Reworking a minibinder for a Mucilaginibacter DUF3575 protein

The binder covered a largely hydrophobic surface of a DUF3575 domain-containing protein from Mucilaginibacter, formed by several strands and their neighboring loops. It was a helical minibinder of 82 residues, and it met this surface mainly through its second helix and the loop that followed.

Target sequence: MKKSTILLFFLTSFLLFSKRSKAQDYQVAAGLKFAYEYGPSGKYFIDKTDAIEAVIGLRNHGAVFTGLWERHLPLFEVDKLKLYYGFGAHIGAVGDNTNPKFNHTLLLGADGVVGAEYIIPDSPIGISLDLNPRLEFGHGPYFDLSPGIGLKYIFK

Starting binder sequence: SEAFRRLIQPMSPETKKAVTVLGIFEVAPLTLAIRFGGHHEMRDPYERELRALIDLLEVAKEETDSPRLKRLAQEAIDAANQ

Here is the predicted structure of the unmutated complex.
């Protein structure tokens, strides 16, 4: 498929530019995440490269808590720009729904994440873009992909 | 795209470069979410986001001084329009 070739091109480009070993520039950030769900999010670095991200997301007729472990690497030799990837899990619930089969359904599943984060120079603001593949087990197995945008304040 | 020009033009050269890279990066996630996403109601919103991303990349391509990023941005725009 033509779009598969484009994905390979972008993945190959990231590998060529992700050779730096320098890690994170902050320990704590908090803000908002906008994806399929939207709401408050926080990221905390547990060491120089690894962080835990938590998102409390609202969605149509429901809420989902997502927790992610993420590893960060330098990207494109741009200071304050990092690639991250990881995995985690989510738990949530959906109330009334246009599909009666899924009314009042528990959400529970496994997540992946791949994204990039930029800390604006001379500013406490970080911007992120990511993709969150998700396996849902709560009402029957299905797979979803969710793109996301994050906007966070950097503490310290 | 007038709004994007007003947003991007005052940025420092390094921030313009980062915005260009982030925009290029987002093409694949949006395309995958449109094609393989499990929430069919999100197809139209994601397609609108992809069109907005194309507009952003056109401006970012003009504003970056990196020939490599200009080429990558154009390739991403071309891919998004297919």
């Amino acid at each position: 498929m033509k779009k598969s070739t484009i994905l390979l091109f972008f993945l190959t480009s990231f590998l060529l530019f992700s050779k730096r070993s320098k890690a994170q520039d902050y320990q704590v950030a908090a803000g908002l995440k906008f994806a399929y769900e939207y709401g408050p999010s926080g990221k905390y670095f547990i060491d120089k490269t690894d962080a835990i991200e938590a998102v409390i997301g609202l969605r149509n007729h429901g809420a989902v808590f997502t927790g992610l472990w993420e590893r960060h690497l330098p990207l494109f030799e741009v200071d304050k720009l990092k690639l991250y990837y990881g995995f985690g899990a989510h738990i949530g619930a959906v109330g009334d729904n246009t599909n009666p089969k899924f009314n009042h359904t528990l959400l529970l599943g496994a997540d992946g994440v791949v994204g990039a984060e930029y800390i604006i120079p001379d500013s406490p603001i970080g911007i992120s873009l990511d993709l969150n593949p998700r396996l849902e087990f709560g009402h029957g197995p299905y797979f979803d992909l969710s793109p996301g945008i994050g906007l966070k304040y950097i503490f310290k | 795209s007038e709004a994007f020009r007003r947003l991007i033009q005052p940025m420092s050269p390094e921030t313009k470069k980062a915005v260009t890279v982030l925009g290029i990066f987002e093409v694949a996630p949006l395309t995958l979410a449109i094609r393989f996403g499990g929430h069919h109601e999100m197809r139209d919103p994601y397609e609108r986001e992809l069109r907005a991303l194309i507009d952003l990349l056109e401006v970012a391509k003009e504003e970056t001084d990196s020939p490599r990023l200009k080429r990558l941005a154009q390739e991403a725009i071309d891919a998004a329009n297919q």

All structures and binding effects here were model predictions, and experiments might show something different. A script chose the substitutions, and each candidate was compared with the parent sequence, meaning the best design up to that point.

The first candidate carried Ala28His in the binder's second helix, where alanine only grazed the target's Leu7 and Phe10. According to the structural model, the substitution greatly decreased binding. No reliable bound arrangement emerged. A bulky, polar ring may have been hard to accommodate there, though such faint contacts offered little explanation.

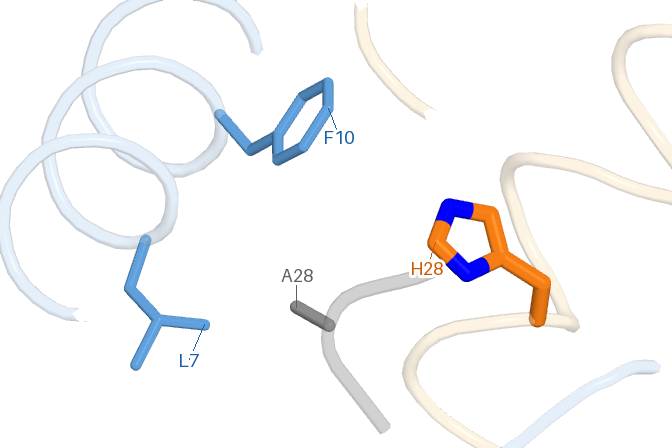
Ala28His overlaid on the parent pose near target Leu7 and Phe10, with the old side chain gray, the new one orange and target residues blue. Dashes in these pictures mark polar contacts in a single prediction; the description keeps to bonds found in a majority of the models.

Glu14Met and Leu30Phe came together in the same helix. Glu14 brushed the target's Val78 and Tyr118, while Leu30 rested on its Pro147. Under this pair, predicted binding was much worse, and the binder could not be placed with confidence. Phenylalanine may have crowded Pro147, but neither change was tested alone.

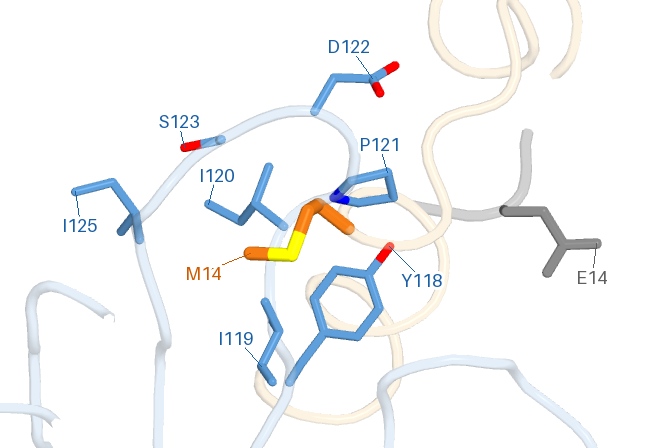
Glu14Met overlaid on the parent pose near target Tyr118 and residues Ile119 to Ser123.

Glu26Trp replaced a second-helix glutamate that lay against the target's Leu129. It left the design a much stronger binder in the model. Tryptophan kept Leu129 and reached Asp130, Pro147 and Gly148, while the binder's Leu22 picked up target Tyr118. The broad indole ring probably covered this patch better than a carboxylate could, and it removed a negative charge near Asp130. This candidate became the parent sequence.

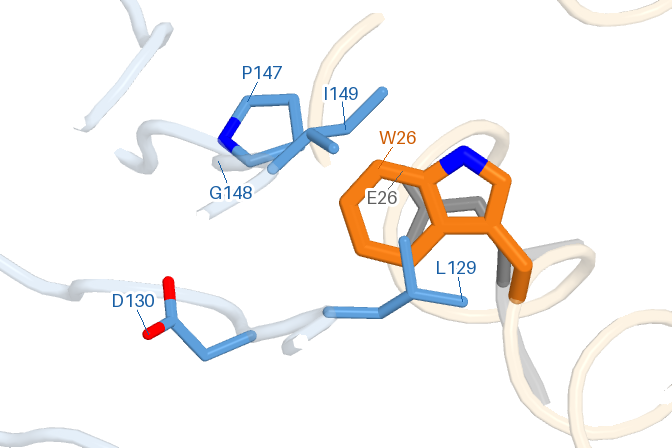
Glu26Trp with target Leu129, Asp130, Pro147, Gly148 and Ile149.

Another candidate combined Tyr46Pro in the third helix with Arg68His in the fourth. Tyr46 leaned on the target's Pro147, and Arg68 had no lasting target contact in this parent. The expected effect on affinity was severely detrimental, with no dependable docking. Proline lacks the backbone NH that a helix uses for hydrogen bonding, making it the likelier suspect, although the changes were not separated.

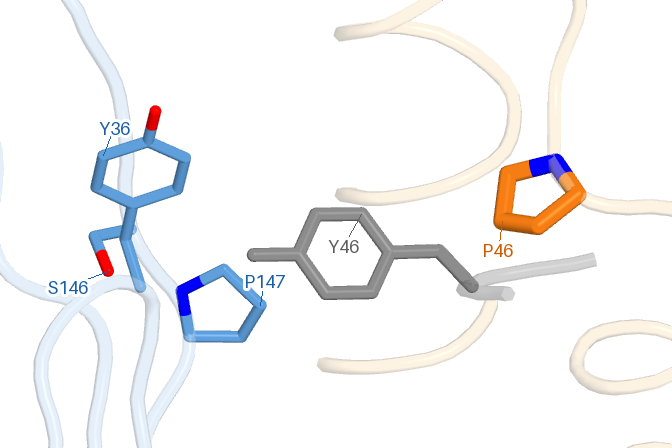
Tyr46Pro overlaid on the parent pose near target Tyr36, Ser146 and Pro147.

Pro29Gly removed the second-helix ring that sat against the target's Leu131. On this prediction, the substitution would make binding much weaker. Glycine hardly reached Leu131. The binder's Leu22 lost target Leu81 and its Trp26 lost Asp130, although Trp26 gained Ile149 and binder Leu69 gained Phe76. Proline had probably supplied both a compact hydrophobic contact and a backbone constraint, and glycine offered neither.

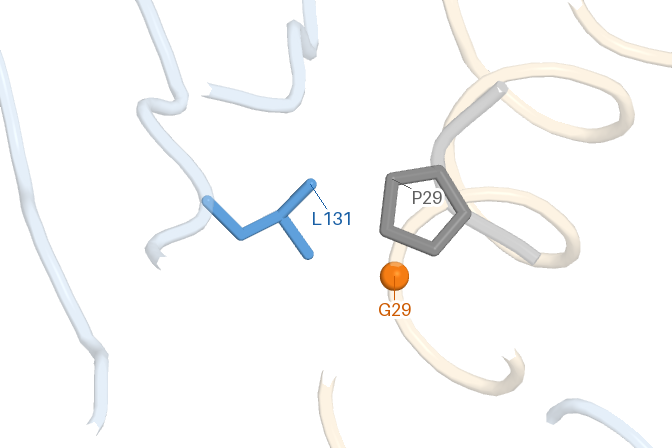
Pro29Gly beside target Leu131.

Lys17Arg and Leu22Val both altered the second helix. Lys17 lay along the target's Val78, and Leu22 nestled among its Leu81, Tyr118 and Leu129. With both applied, binding was presumably much reduced, and the model found no convincing complex. Valine is shorter than leucine and less suited to helices, so it may have underfilled the site, but arginine could also have contributed.

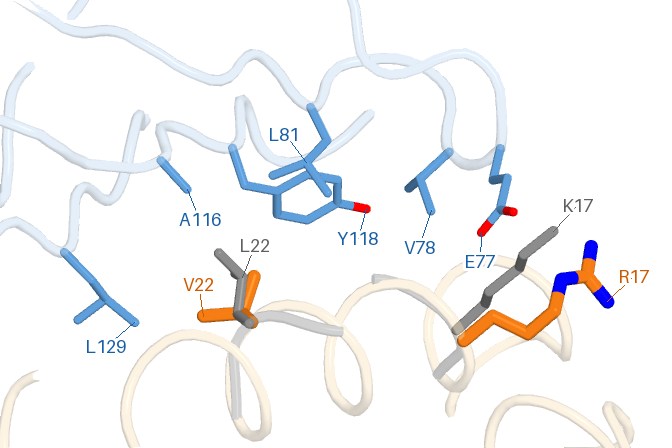
Leu22Val and Lys17Arg overlaid on the parent pose near target Val78, Leu81, Tyr118 and Leu129.

Leu22Pro changed that same leucine alone, at its contact with target Leu81, Tyr118 and Leu129. The structural model indicated a large decrease in binding and left the binder's position uncertain. Proline would be expected to shorten the side chain's reach and disturb the main binding helix.

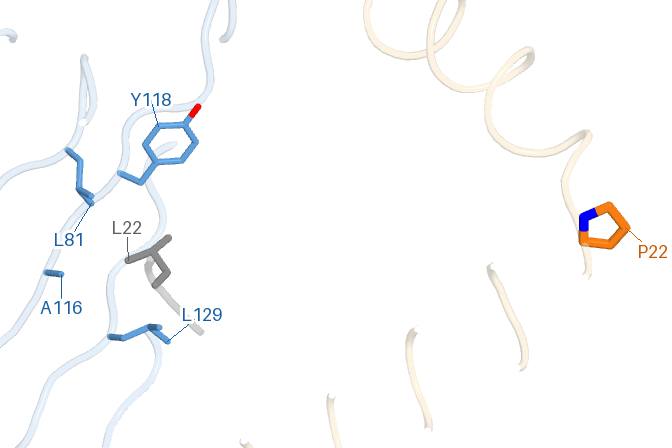
Leu22Pro overlaid on the parent pose near target Leu81, Ala116, Tyr118 and Leu129.

Ala18Glu in the second helix was paired with Met42Phe in the third. Ala18 touched the target's Tyr118, and Met42 its Tyr36. Under these substitutions, computed binding was far worse, and no trustworthy pose was found. Glutamate may have forced bulk and charge into a close contact, or a rigid ring may have fitted less well than flexible methionine. The pair could not distinguish these possibilities.

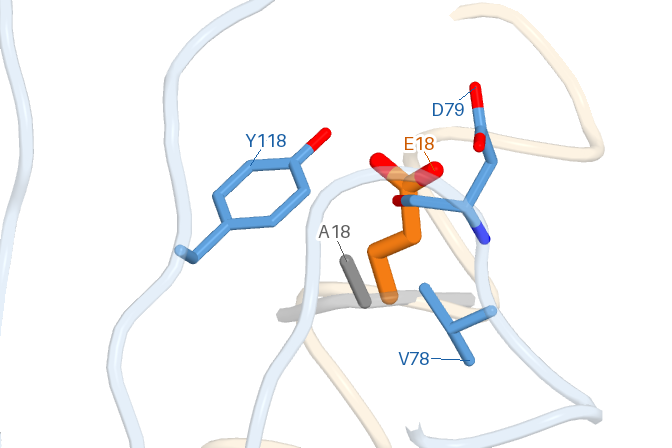
Ala18Glu overlaid on the parent pose near target Val78, Asp79 and Tyr118.

Gly38Glu added a side chain in the loop after the second helix, where glycine made backbone hydrogen bonds to the target's Tyr142 and Asp144. It left the design a weaker binder by prediction. Glutamate lay against both residues but kept only the hydrogen bond to Asp144, and the binder's Leu30 lost target Pro147. Repulsion between the new carboxylate and Asp144 was a plausible cause.

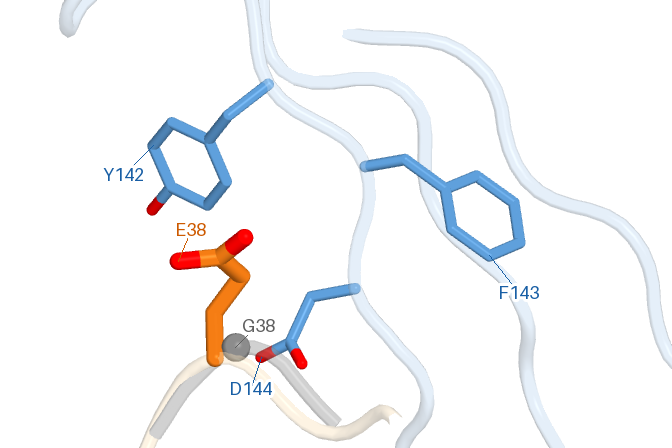
Gly38Glu with target Tyr142, Phe143 and Asp144.

Leu22Phe put an aromatic ring in place of the binder leucine that met target Leu81, Tyr118 and Leu129. The modelled effect on affinity was strongly detrimental, and the complex was too uncertain to assign contacts. Together with the valine and proline candidates, this suggested that the site needed leucine's particular size and shape as well as its hydrophobicity.

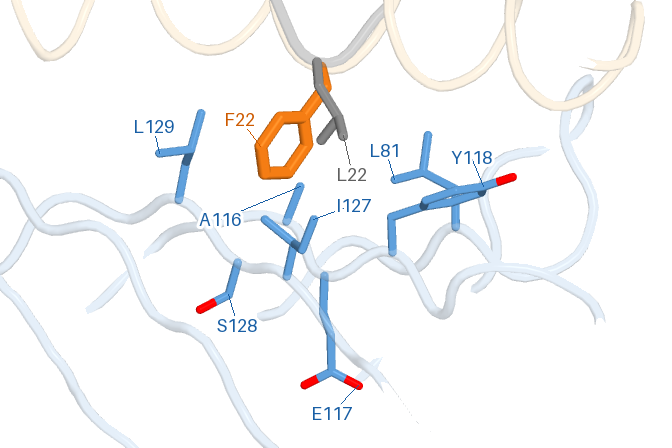
Leu22Phe with target residues including Leu81, Ala116, Tyr118 and Leu129.

Gly38His came with Arg68Glu. The loop glycine hydrogen-bonded through its backbone to target Tyr142 and Asp144, while the fourth-helix arginine made no consistent target contact. On this prediction, the pair would make binding stronger. His38 settled against Tyr142 and Asp144 and kept the backbone bond to Asp144, and the binder's Trp26 gained target Ile149. Glu68 stayed clear of the target.

Histidine's contacts resembled those glutamate had made at position 38, so covering that spot without a negative charge may have been the advantage. An indirect contribution from Glu68 could not be excluded. Both substitutions joined Trp26 in the parent sequence.

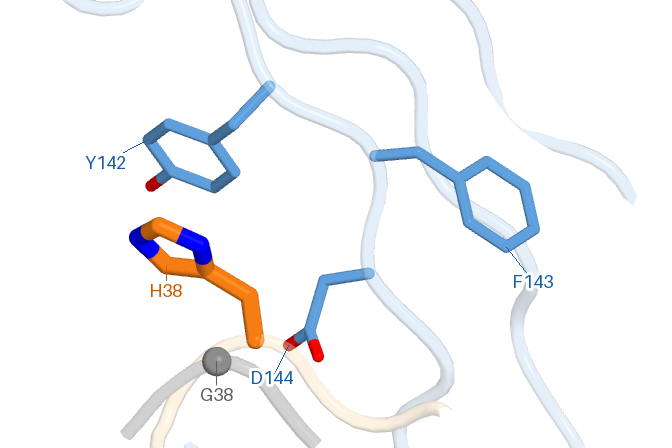
Gly38His with target Tyr142, Phe143 and Asp144.

Phe25Ile and Pro29Phe changed neighboring turns of the second helix. Phe25 covered the target's Gly115, Ala116 and Leu129, and Pro29 touched its Leu131. With the pair applied, binding was expected to be greatly reduced. No credible bound structure resulted. Moving aromatic bulk along the helix may have spoiled its fit, though this candidate alone could not show which change mattered.

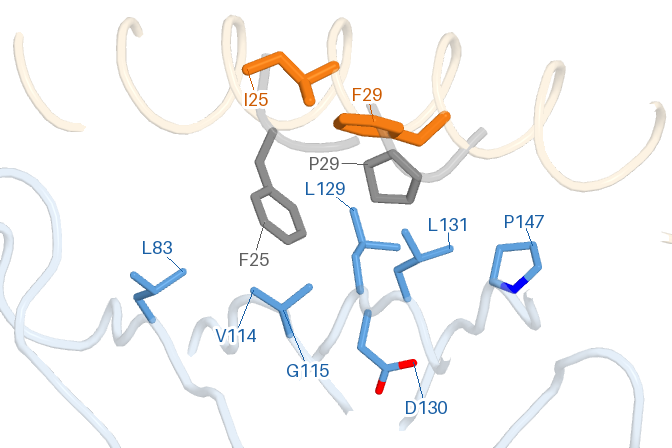
Phe25Ile and Pro29Phe with target residues including Val114, Gly115, Leu129 and Leu131.

Glu75Ala in the binder's fourth helix accompanied Gln82Asn at its C terminus. Neither original residue held a persistent target contact. According to the structural model, the pair left binding essentially unaffected. The replacements also stayed off the interface, which probably explained the tolerance, and they were not carried forward.

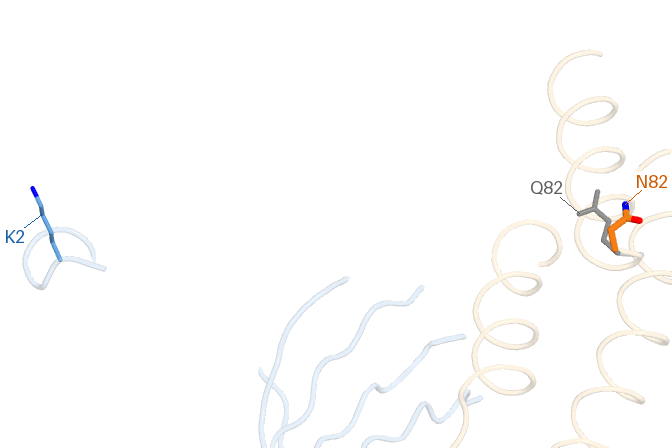
Gln82Asn near target Lys2.

Pro29Phe was then tried alone, replacing the binder proline beside target Leu131. Under this substitution, predicted binding was much worse, with no well-defined placement. It was therefore sufficient for a large loss even without Phe25Ile. The large ring may have been too much for a space suited to proline, or the helix may have needed proline's geometry.

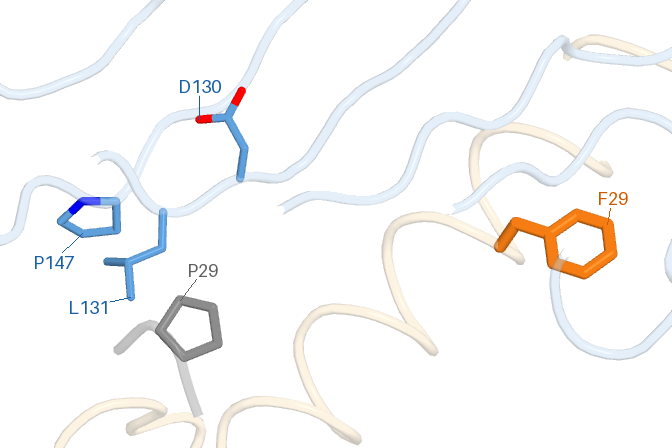
Pro29Phe overlaid on the parent pose near target Asp130, Leu131 and Pro147.

Phe25Ile was also tried alone, removing the binder's ring from target Gly115, Ala116 and Leu129. It left the design a weaker binder in the prediction. Isoleucine only skimmed Ala116, and the binder's Val21 lost target Leu75. Glycine and alanine leave a low spot on a strand, which phenylalanine probably filled and the shorter, branched isoleucine could not.

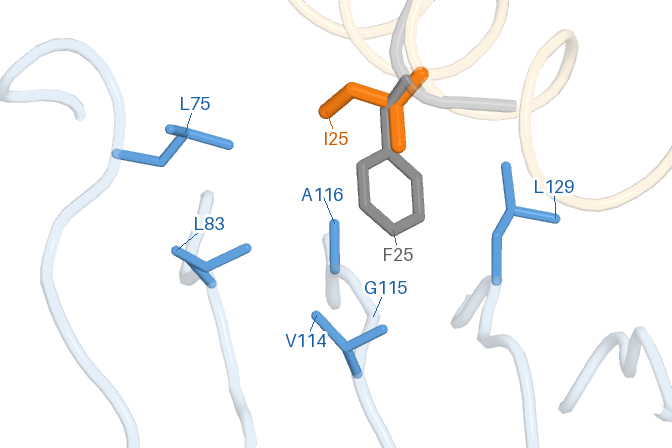
Phe25Ile with target Leu75, Leu83, Val114, Gly115, Ala116 and Leu129.

Gly23Leu was combined with Pro29Phe in the second helix. Gly23 had no regular target contact, while Pro29 met target Leu131. The predicted effect on affinity was heavily detrimental. Leu23 stayed off the target, but Phe29 spread across Val114, Gly115, Leu129, Asp130 and Leu131.

The binder's Phe25 lost Gly115 and gained Leu75 and Leu83, and its His39 gained a hydrogen bond to Asp144. Meanwhile, binder Thr15 lost its hydrogen bond to Tyr118, and Leu22 lost Ala116. The new ring seemed to displace established interactions, a reminder that touching more of a target need not mean fitting it better.

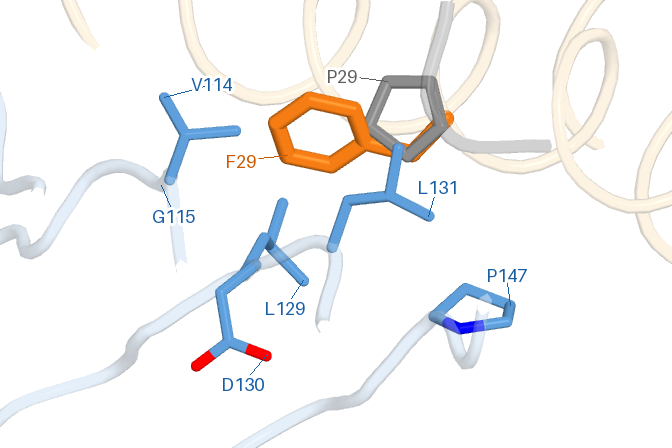
Pro29Phe with target Val114, Gly115, Leu129, Asp130, Leu131 and Pro147.

Leu72Met changed a fourth-helix residue resting on the target's Phe76. On this prediction, binding would be about the same. Methionine kept the contact, suggesting that either hydrophobic side chain could serve there. The parent sequence retained leucine.

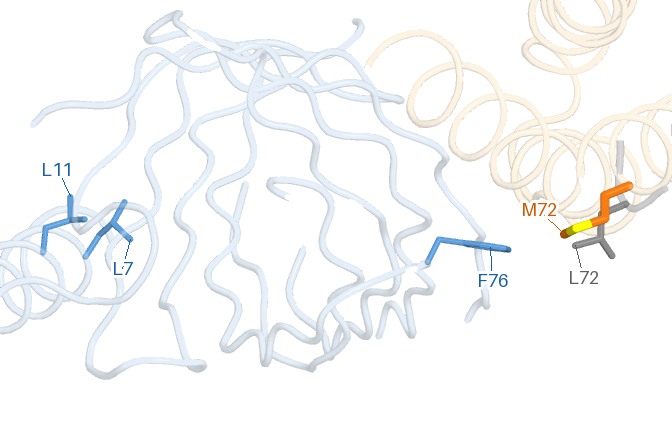
Leu72Met with target Leu7, Leu11 and Phe76.

Leu69Thr altered the binder leucine one turn away, which also touched target Phe76. With it applied, binding was presumably reduced. Threonine no longer held any stable target contact, and was probably too short and polar to cover the aromatic ring.

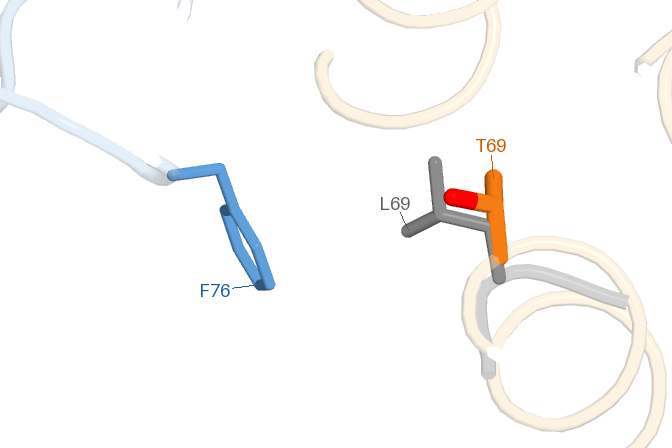
Leu69Thr beside target Phe76.

His38Gly and His39Asp changed adjacent loop residues. His38 lay against target Tyr142 and Asp144, with a backbone bond to the latter, while His39 both touched and hydrogen-bonded to target Tyr36. According to the structural model, the pair sharply decreased binding.

Gly38 kept only the backbone bond, and Asp39 made just glancing contact with Tyr36 and Asp144. The binder shifted, its Trp26 losing target Ile149 and its Leu30 losing Pro147. Removing both rings and placing a carboxylate near Asp144 probably loosened the loop's hold, though the individual effects were not resolved.

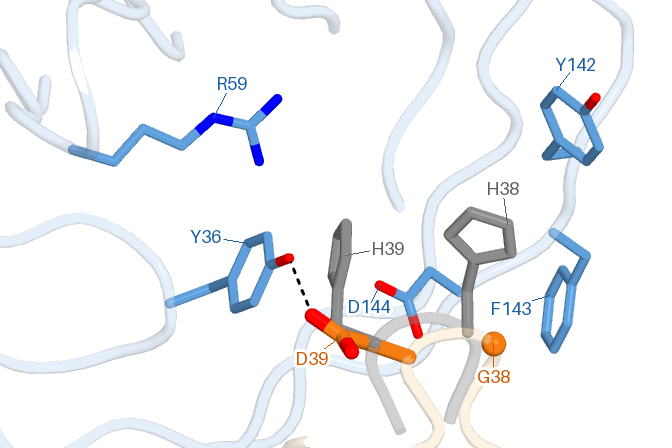
His38Gly and His39Asp with target Tyr36, Arg59, Tyr142, Phe143 and Asp144.

The best design overall carried Glu26Trp, Gly38His and Arg68Glu. It was predicted to bind far better than the starting design, with a confidently modelled interface.

Final binder sequence: SEAFRRLIQPMSPETKKAVTVLGIFWVAPLTLAIRFGHHHEMRDPYERELRALIDLLEVAKEETDSPELKRLAQEAIDAANQ

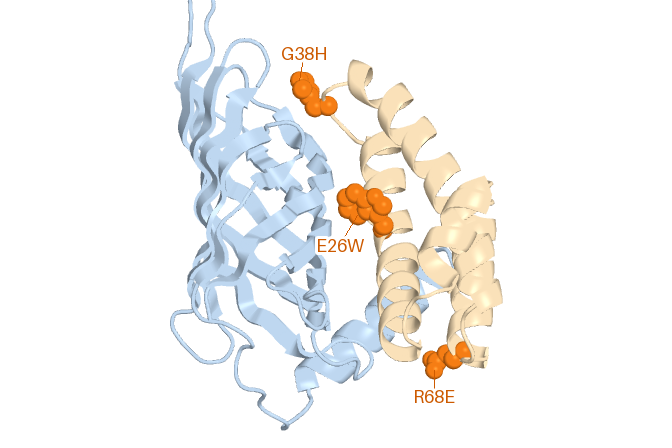
The final complex, with the target pale blue, the binder pale orange and side chains that differ from the start shown as orange spheres.

The predictions favored a closely fitted hydrophobic face on the binder's second helix. That meant leucine at 22 among target Leu81, Ala116, Tyr118 and Leu129, phenylalanine at 25 over Gly115 and Ala116, tryptophan at 26 reaching from Leu129 to Ile149, and proline at 29 against Leu131. Binder Thr15, Lys17, Ala18, Val21, Leu30, Ala33, Met42 and Tyr46 completed the surrounding contacts, though none was tested alone.

At the edges, the models favored histidines at binder positions 38 and 39, beside target Tyr142, Asp144 and Tyr36, with both preferences drawn from paired substitutions. Target Phe76 was best served by leucine at binder position 69 and leucine or methionine at 72. The predictions argued against acidic side chains near target Asp144, new prolines within the binder's helices, histidine at 28, shorter side chains at 25 or 69, and either shrinking or enlarging the residues at 22 and 29.